Designing a minibinder for a Paucidesulfovibrio MarR family regulator

The target is a DNA-binding transcriptional regulator of the MarR family from Paucidesulfovibrio.

Target sequence: MPKLDSQRAQSLGYRIARLFRAAAKNGDRLFARHPVKHSQIPLFMEVIHQPGRSQMQLAQVLHLDKAAVARKLFALEKADFISRRYDPQCRRDKLVYPTEQADKLLPQTLDLLETFNELLFQGFSPEERQNALQVVDRLIVNLERALDEEES

Starting binder sequence: MDEFERLINSMIRGTKNPGFKRALRGILREYRRAKRRGRLTERTTAQLLNQAYMKQAAYLARDYYNSDDDD

Computed backbone of the complex, before any changes:
């Protein structure tokens, strides 16, 4: 039906869903032989960039379920990419730190992430890439502003 | 059943997530109510379609990051 097809083609949600699906598949392929799965990369990178957070803080920052974070941390710990230590000032909280193995893996991880970005922006000029990022940022700002105004 | 309803029902059948199913049924209910009252417009249909796809995108991300250790 031409009208529904046209409305679907103009839908931001449709474009986001398709982009995410393609990005996930390409990420899984690029990371197929990598010790950390592409789906675990946000947690892995957050631990490296901001060591010493609790499991709850990581779930909050990444907007993930606490149970999912627990399972991913267990997998990363079993693979020796993270360690958990009790907070000396609060024995109820285990804090998450990267291991030497994580530090050794980081250069390869960054190379794969750059390869993904090169694939994503293939055929873009540097100006086109910058403009695309700015457009996405403006969309994000508009939606975040709308949420803040609703709270007032 | 028209094409919008067929599409939403296809999305409902394509997911195992109860929250996503519930959201899609809500969108379908809103569509049917507007249709019954003669208040469907191109704009209203496009808005409901975009809402359905935005929910799909959110649940794709959720499933990918929250339950990938089961593959």

All structures here are modeled, and every statement about binding is a prediction drawn from those models, not a measurement.

What happens when the binder receives E3G and Y64F? Predicted affinity falls. In the parent, the starting design, Glu3 in helix 1 touches target Met1 and Leu4, while Tyr64 in helix 3 hydrogen-bonds to target Asp28 and His38. Phenylalanine lacks the hydroxyl, a plausible cost, but this variant cannot be placed reliably on the target and either mutation could be responsible.

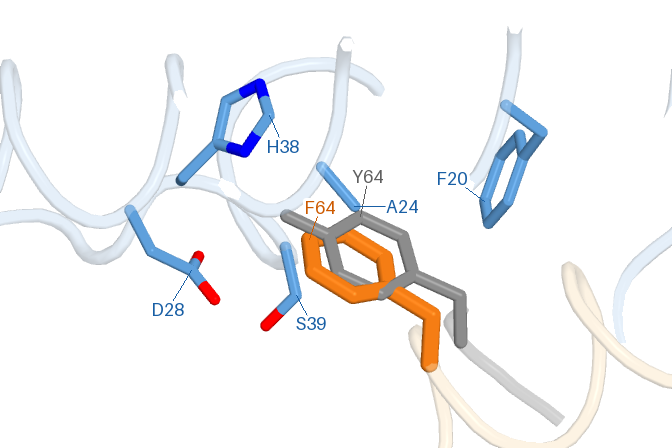
Y64F near target Phe20, Ala24, Asp28, His38 and Ser39, with the old side chain gray, the new one orange and target residues blue. Only one of the repeated predictions is pictured each time, with dashes for its possible hydrogen bonds; the text follows the consensus of the predictions, so the two can differ.

How does Y53Q fare alongside Y64A? The variant is expected to be a much weaker binder. In the parent, Tyr53 lies against target Arg8, Gly13 and Tyr14, and Tyr64 covers Phe20 and Ala24. Removing both rings probably sacrifices considerable buried surface, though the resulting complex is too uncertain to inspect.

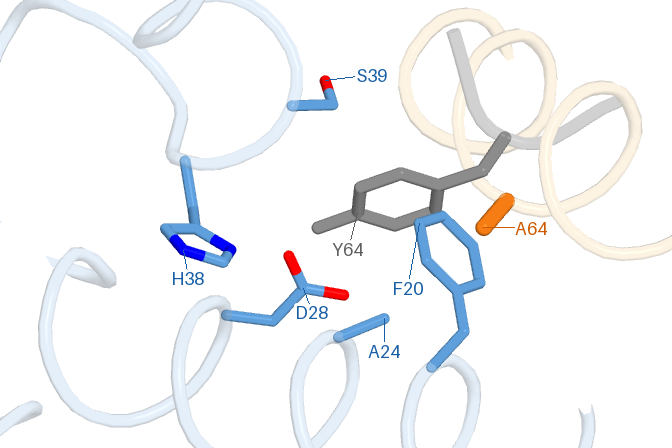
Y64A with target Phe20, Ala24, Asp28, His38 and Ser39.

What do L7H and R62Y do? They are expected to enhance affinity, and this variant becomes the parent. In helix 1, His7 rests against target Leu4, which leucine only grazed. In helix 3, Tyr62 replaces arginine's salt bridge to target Asp65 with a hydrogen bond and close packing. Binder Asn50 also settles against target Ser11. The closer fit may explain the gain, but neither mutation is tested alone.

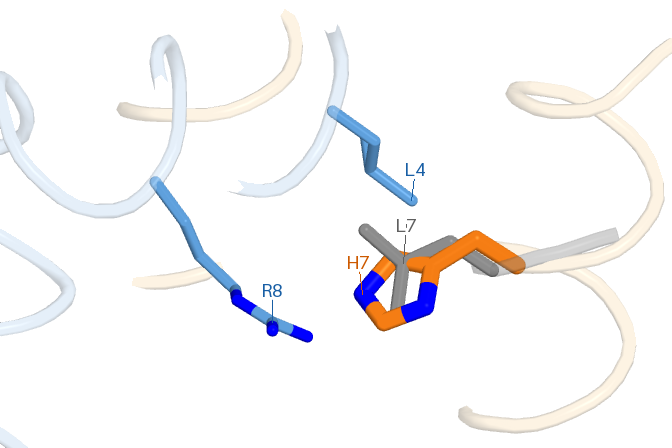
L7H with target Leu4 and Arg8.

What about Y53L, L60A and N66Y together? Predicted affinity decreases sharply, and no dependable complex emerges. Besides removing the Tyr53 ring, the variant shortens Leu60, which meets target Ala17 and Phe20. It also puts a bulky ring where Asn66 fits against target Leu64, Asp65 and Ala68 and hydrogen-bonds to the Asp65 backbone. Lost packing and crowding are both possible causes.

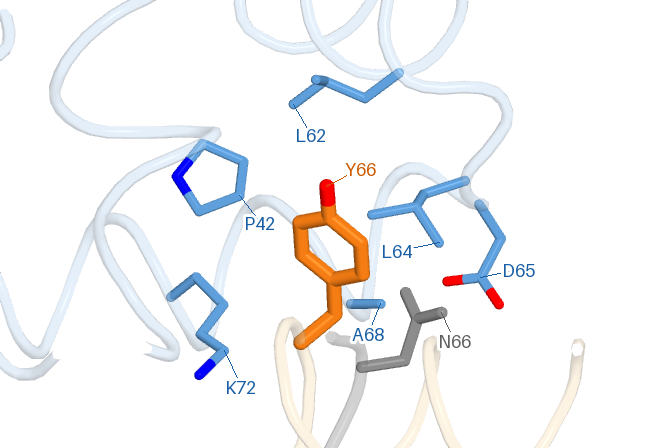
N66Y with target Pro42, Leu62, Leu64, Asp65, Ala68 and Lys72.

How does the binder respond to A57W and N66R? The pair is predicted to be strongly deleterious. The parent's Ala57 sits close against target Ile16 and Ala17, probably leaving little room for tryptophan, and arginine may be too long for the Asn66 site. With the binder's placement uncertain, these remain inferences.

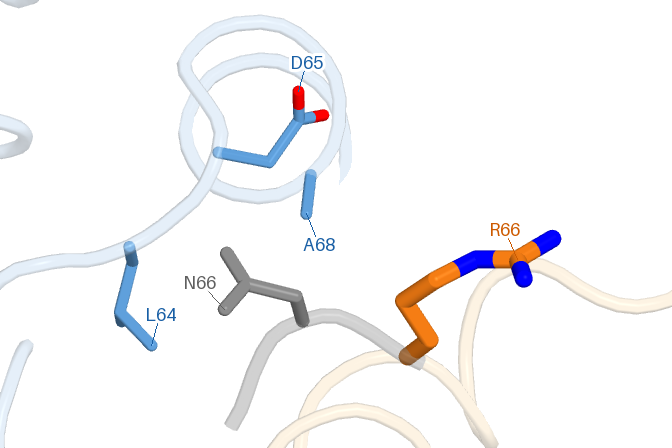
N66R with target Leu64, Asp65 and Ala68.

What is the effect of L49R with M54K? Predicted affinity falls steeply, with no trustworthy arrangement of the chains. In the parent, Leu49 contacts target Leu4, Gln7 and Arg8, and Met54 contacts Gly13 and Ile16. Positive charges would likely be costly to bury here, particularly beside Arg8.

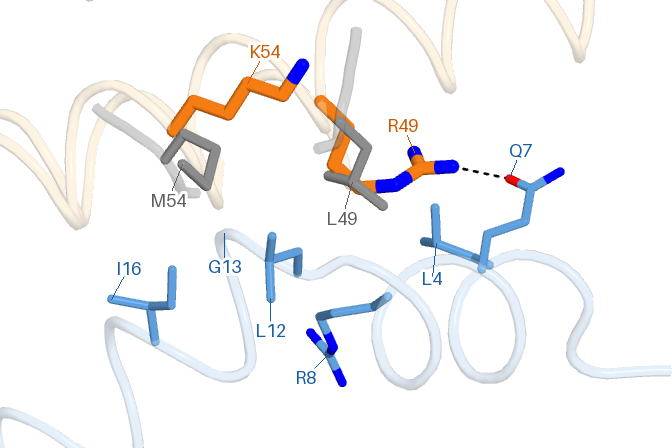
L49R and M54K with target Leu4, Gln7, Arg8, Leu12, Gly13 and Ile16.

Where do E3D and D71S leave the design? They are predicted to be neutral, so the parent stays. The shorter Asp3 gives up target Leu4 but hydrogen-bonds to the Met1 backbone. At the binder's tail, Ser71 makes a backbone hydrogen bond to target Lys37, which aspartate scarcely reached. These small changes may offset each other or simply matter little.

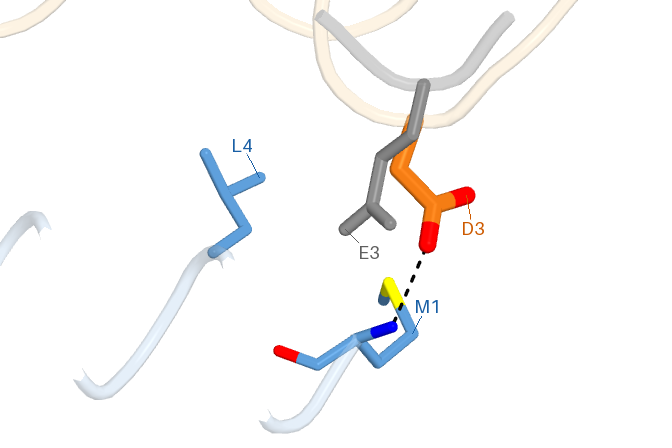
E3D with target Met1 and Leu4.

What follows from Y64L and D69K? They are expected to reduce affinity greatly, and the model cannot settle on a complex. Leucine is hydrophobic but offers neither the ring nor the hydroxyl of Tyr64. In the tail, Asp69 lies against target Lys37, so a lysine there could add repulsion.

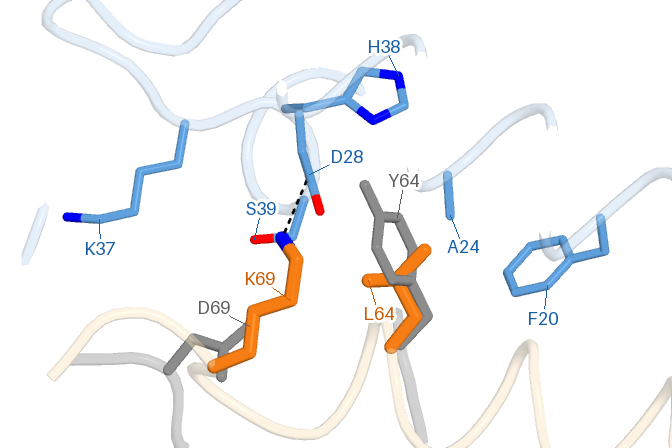
Y64L and D69K with target Phe20, Ala24, Asp28, Lys37, His38 and Ser39.

How do E42D and M54F compare with the parent? Predicted affinity rises, and both are carried forward. Asp42 preserves the salt bridge to target Lys3 and the backbone hydrogen bond to Gln7. Phe54 keeps methionine's contacts with target Gly13 and Ile16 and also reaches Leu12. Fuller coverage of this nonpolar patch is the likelier explanation, although the mutations are not separated.

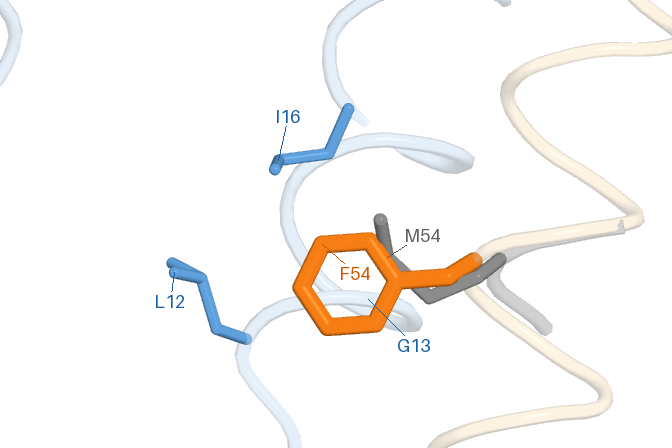
M54F with target Leu12, Gly13 and Ile16.

What comes of Q56I with Y62H? This variant is expected to be a stronger binder and becomes the parent. Ile56 only brushes target Ala17 and Arg21, whereas glutamine sat against Ala17, and His62 loses the hydrogen bond and most contact with target Asp65. Binder Leu60 gains contact with Arg21, but the contacts do not clearly explain the result.

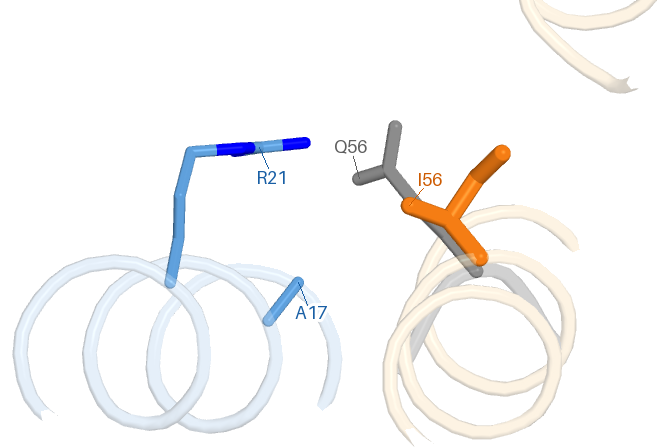
Q56I with target Ala17 and Arg21.

How do T45Y and Y65L perform? Predicted affinity decreases. Tyr45 spreads across target Lys3, Leu4 and Gln7, where threonine hardly touched Gln7, but Leu65 loses tyrosine's contact with target Phe20. Binder Asp42 and Ala46 also lose interactions with Gln7, and Asn50 loses its packing with Ser11. The new ring may gain its contacts at its neighbors' expense.

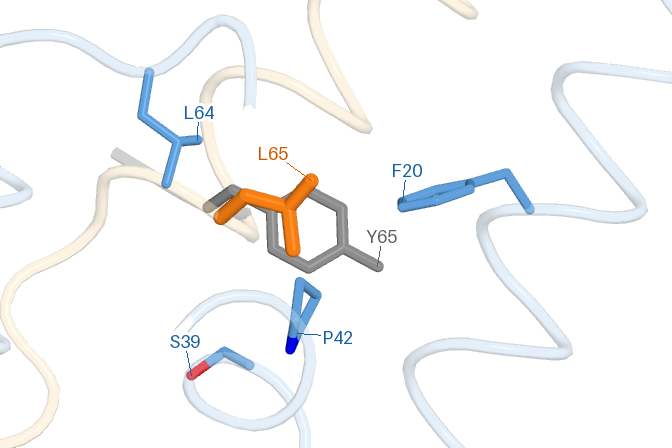
Y65L with target Phe20, Ser39, Pro42 and Leu64.

And if Y65L comes with E3D and N50E? The combination is predicted to be deleterious. Glu50 retains asparagine's hydrogen bonds to target Ser11 and the backbone of Leu12 and Gly13, while Asp3 loses Leu4. Leu65 still touches target Pro42 and Leu64 but misses Phe20 and Ser39. The shared Y65L makes the missing ring a suspect, though burying Glu50's charge could also contribute.

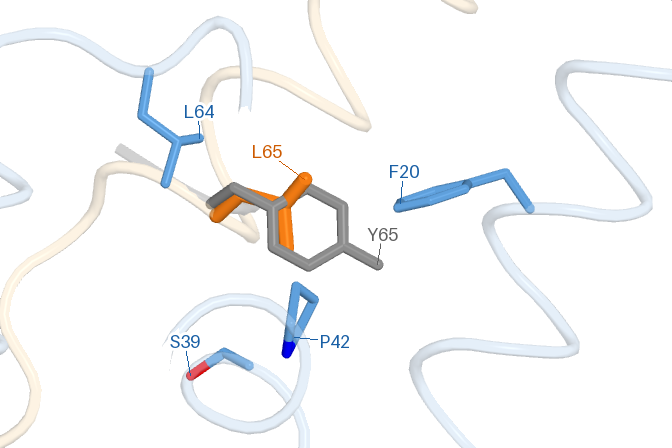
Y65L beside target Phe20, Ser39, Pro42 and Leu64.

What do H7L, T45I and A57G bring? The variant is expected to be a weaker binder. Ile45 gains contact with target Gln7, but Leu7 retreats from Leu4, and Gly57 loses Ile16 and nearly loses Ala17. Alanine's methyl group probably fills this space usefully, and glycine also tends to destabilize helices.

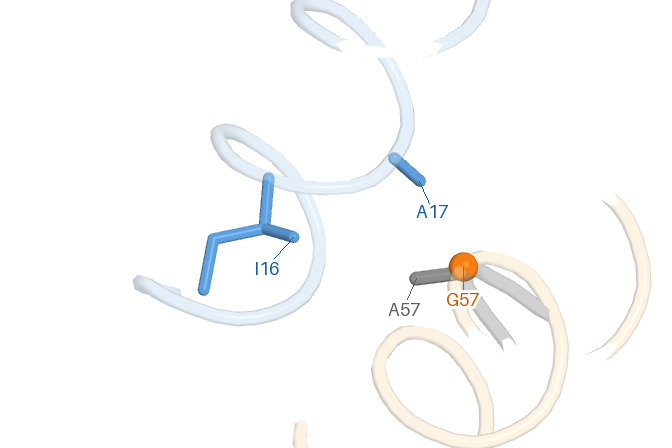
A57G with target Ile16 and Ala17.

What is the result of E3Y with L60D? Predicted affinity falls. Tyr3 keeps target Met1 but loses Leu4. Asp60 forms a salt bridge with target Arg21 and still touches Phe20, but loses Ala17. The new ion pair may not repay the cost of replacing leucine with a charge beside a nonpolar surface.

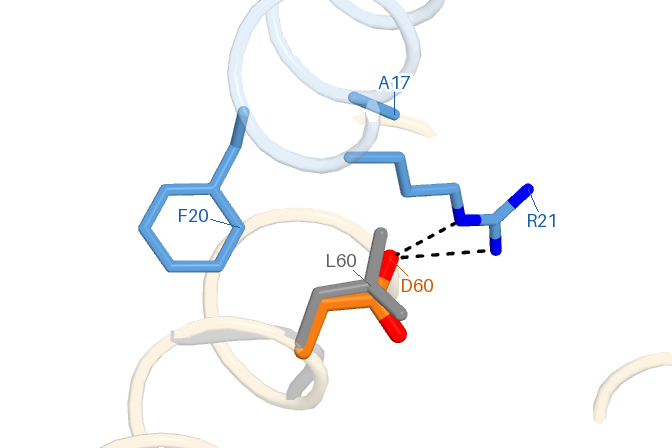
L60D with target Ala17, Phe20 and Arg21.

How about A61E, H62Y and S67T? Predicted affinity increases, and all are kept in the new parent. Tyr62 regains its hydrogen bond and packing with target Asp65, the clearest local change and a plausible source of the gain. Glu61 touches target Phe20 as alanine did. In the tail, Thr67 skims target Arg71, where serine skimmed Lys72 as well.

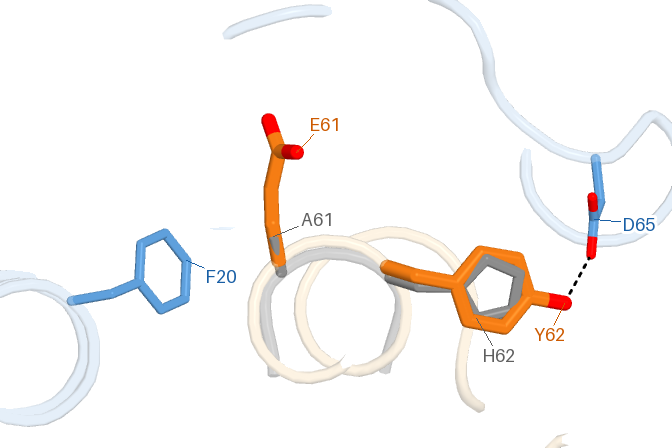
H62Y and A61E with target Phe20 and Asp65.

What happens with E3Q, L60E and Y64M? They are expected to reduce affinity severely, leaving the binder's position unresolved. Gln3 removes a charge near target Met1, Glu60 puts one beside Phe20, and methionine cannot reproduce Tyr64's hydrogen bonds to Asp28 and His38. Any of these could contribute.

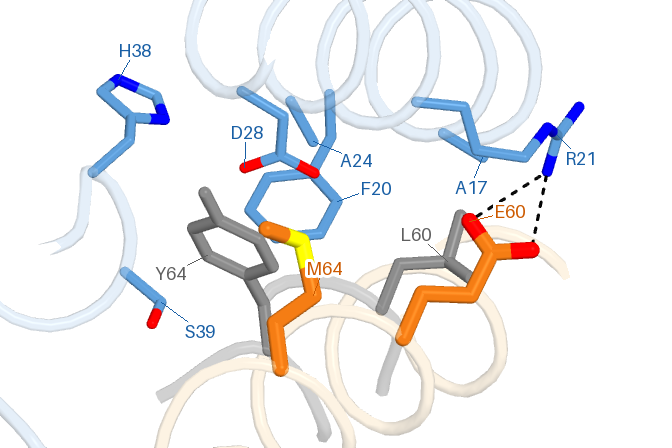
Y64M and L60E with target Ala17, Phe20, Arg21, Ala24, Asp28, His38 and Ser39.

The best design carries L7H, E42D, M54F, Q56I, A61E, R62Y and S67T. It has a confidently modeled interface and is expected to be a much stronger binder than the starting design.

Final binder sequence: MDEFERHINSMIRGTKNPGFKRALRGILREYRRAKRRGRLTDRTTAQLLNQAYFKIAAYLEYDYYNTDDDD

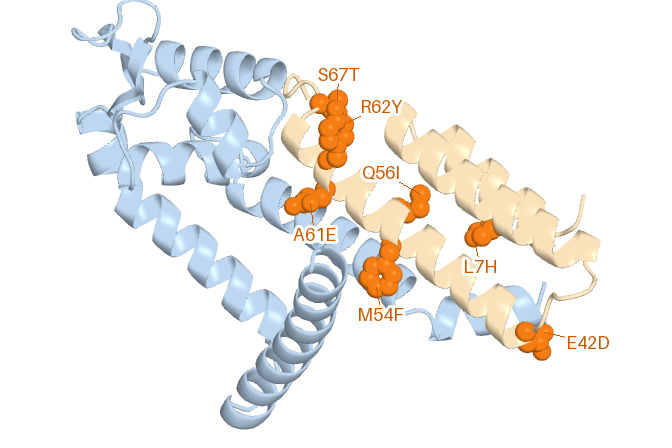
The final complex, with the target pale blue, the binder pale orange and side chains that differ from the start shown as orange spheres.

The predictions favor an interface carried by binder helix 3, though the mutations always come in groups, so each preference is an inference. Along the target's stretch from Leu4 to Arg21, they favor leucine at binder positions 49 and 60, aromatic rings at 53 and 54, and a small alanine at 57. Farther along, they favor tyrosines at 62, 64 and 65. Tyr64 combines packing against target Phe20 with hydrogen bonds to Asp28 and His38, and every variant replacing it has lower predicted affinity. Tyr62 pairs with target Asp65, although histidine also appears there in an improved variant.

The favored polar anchors are Asn50 and Asn66, which hydrogen-bond to the target backbone, and an acidic residue at 42 facing target Lys3. At the edges, His7 meets target Leu4, and Asp69 ends up in a salt bridge with target Lys72. The models argue against charges at binder positions 49, 54 and 60, bulky residues at 57 and 66, glycine at 57, and removing the rings at 53, 64 or 65.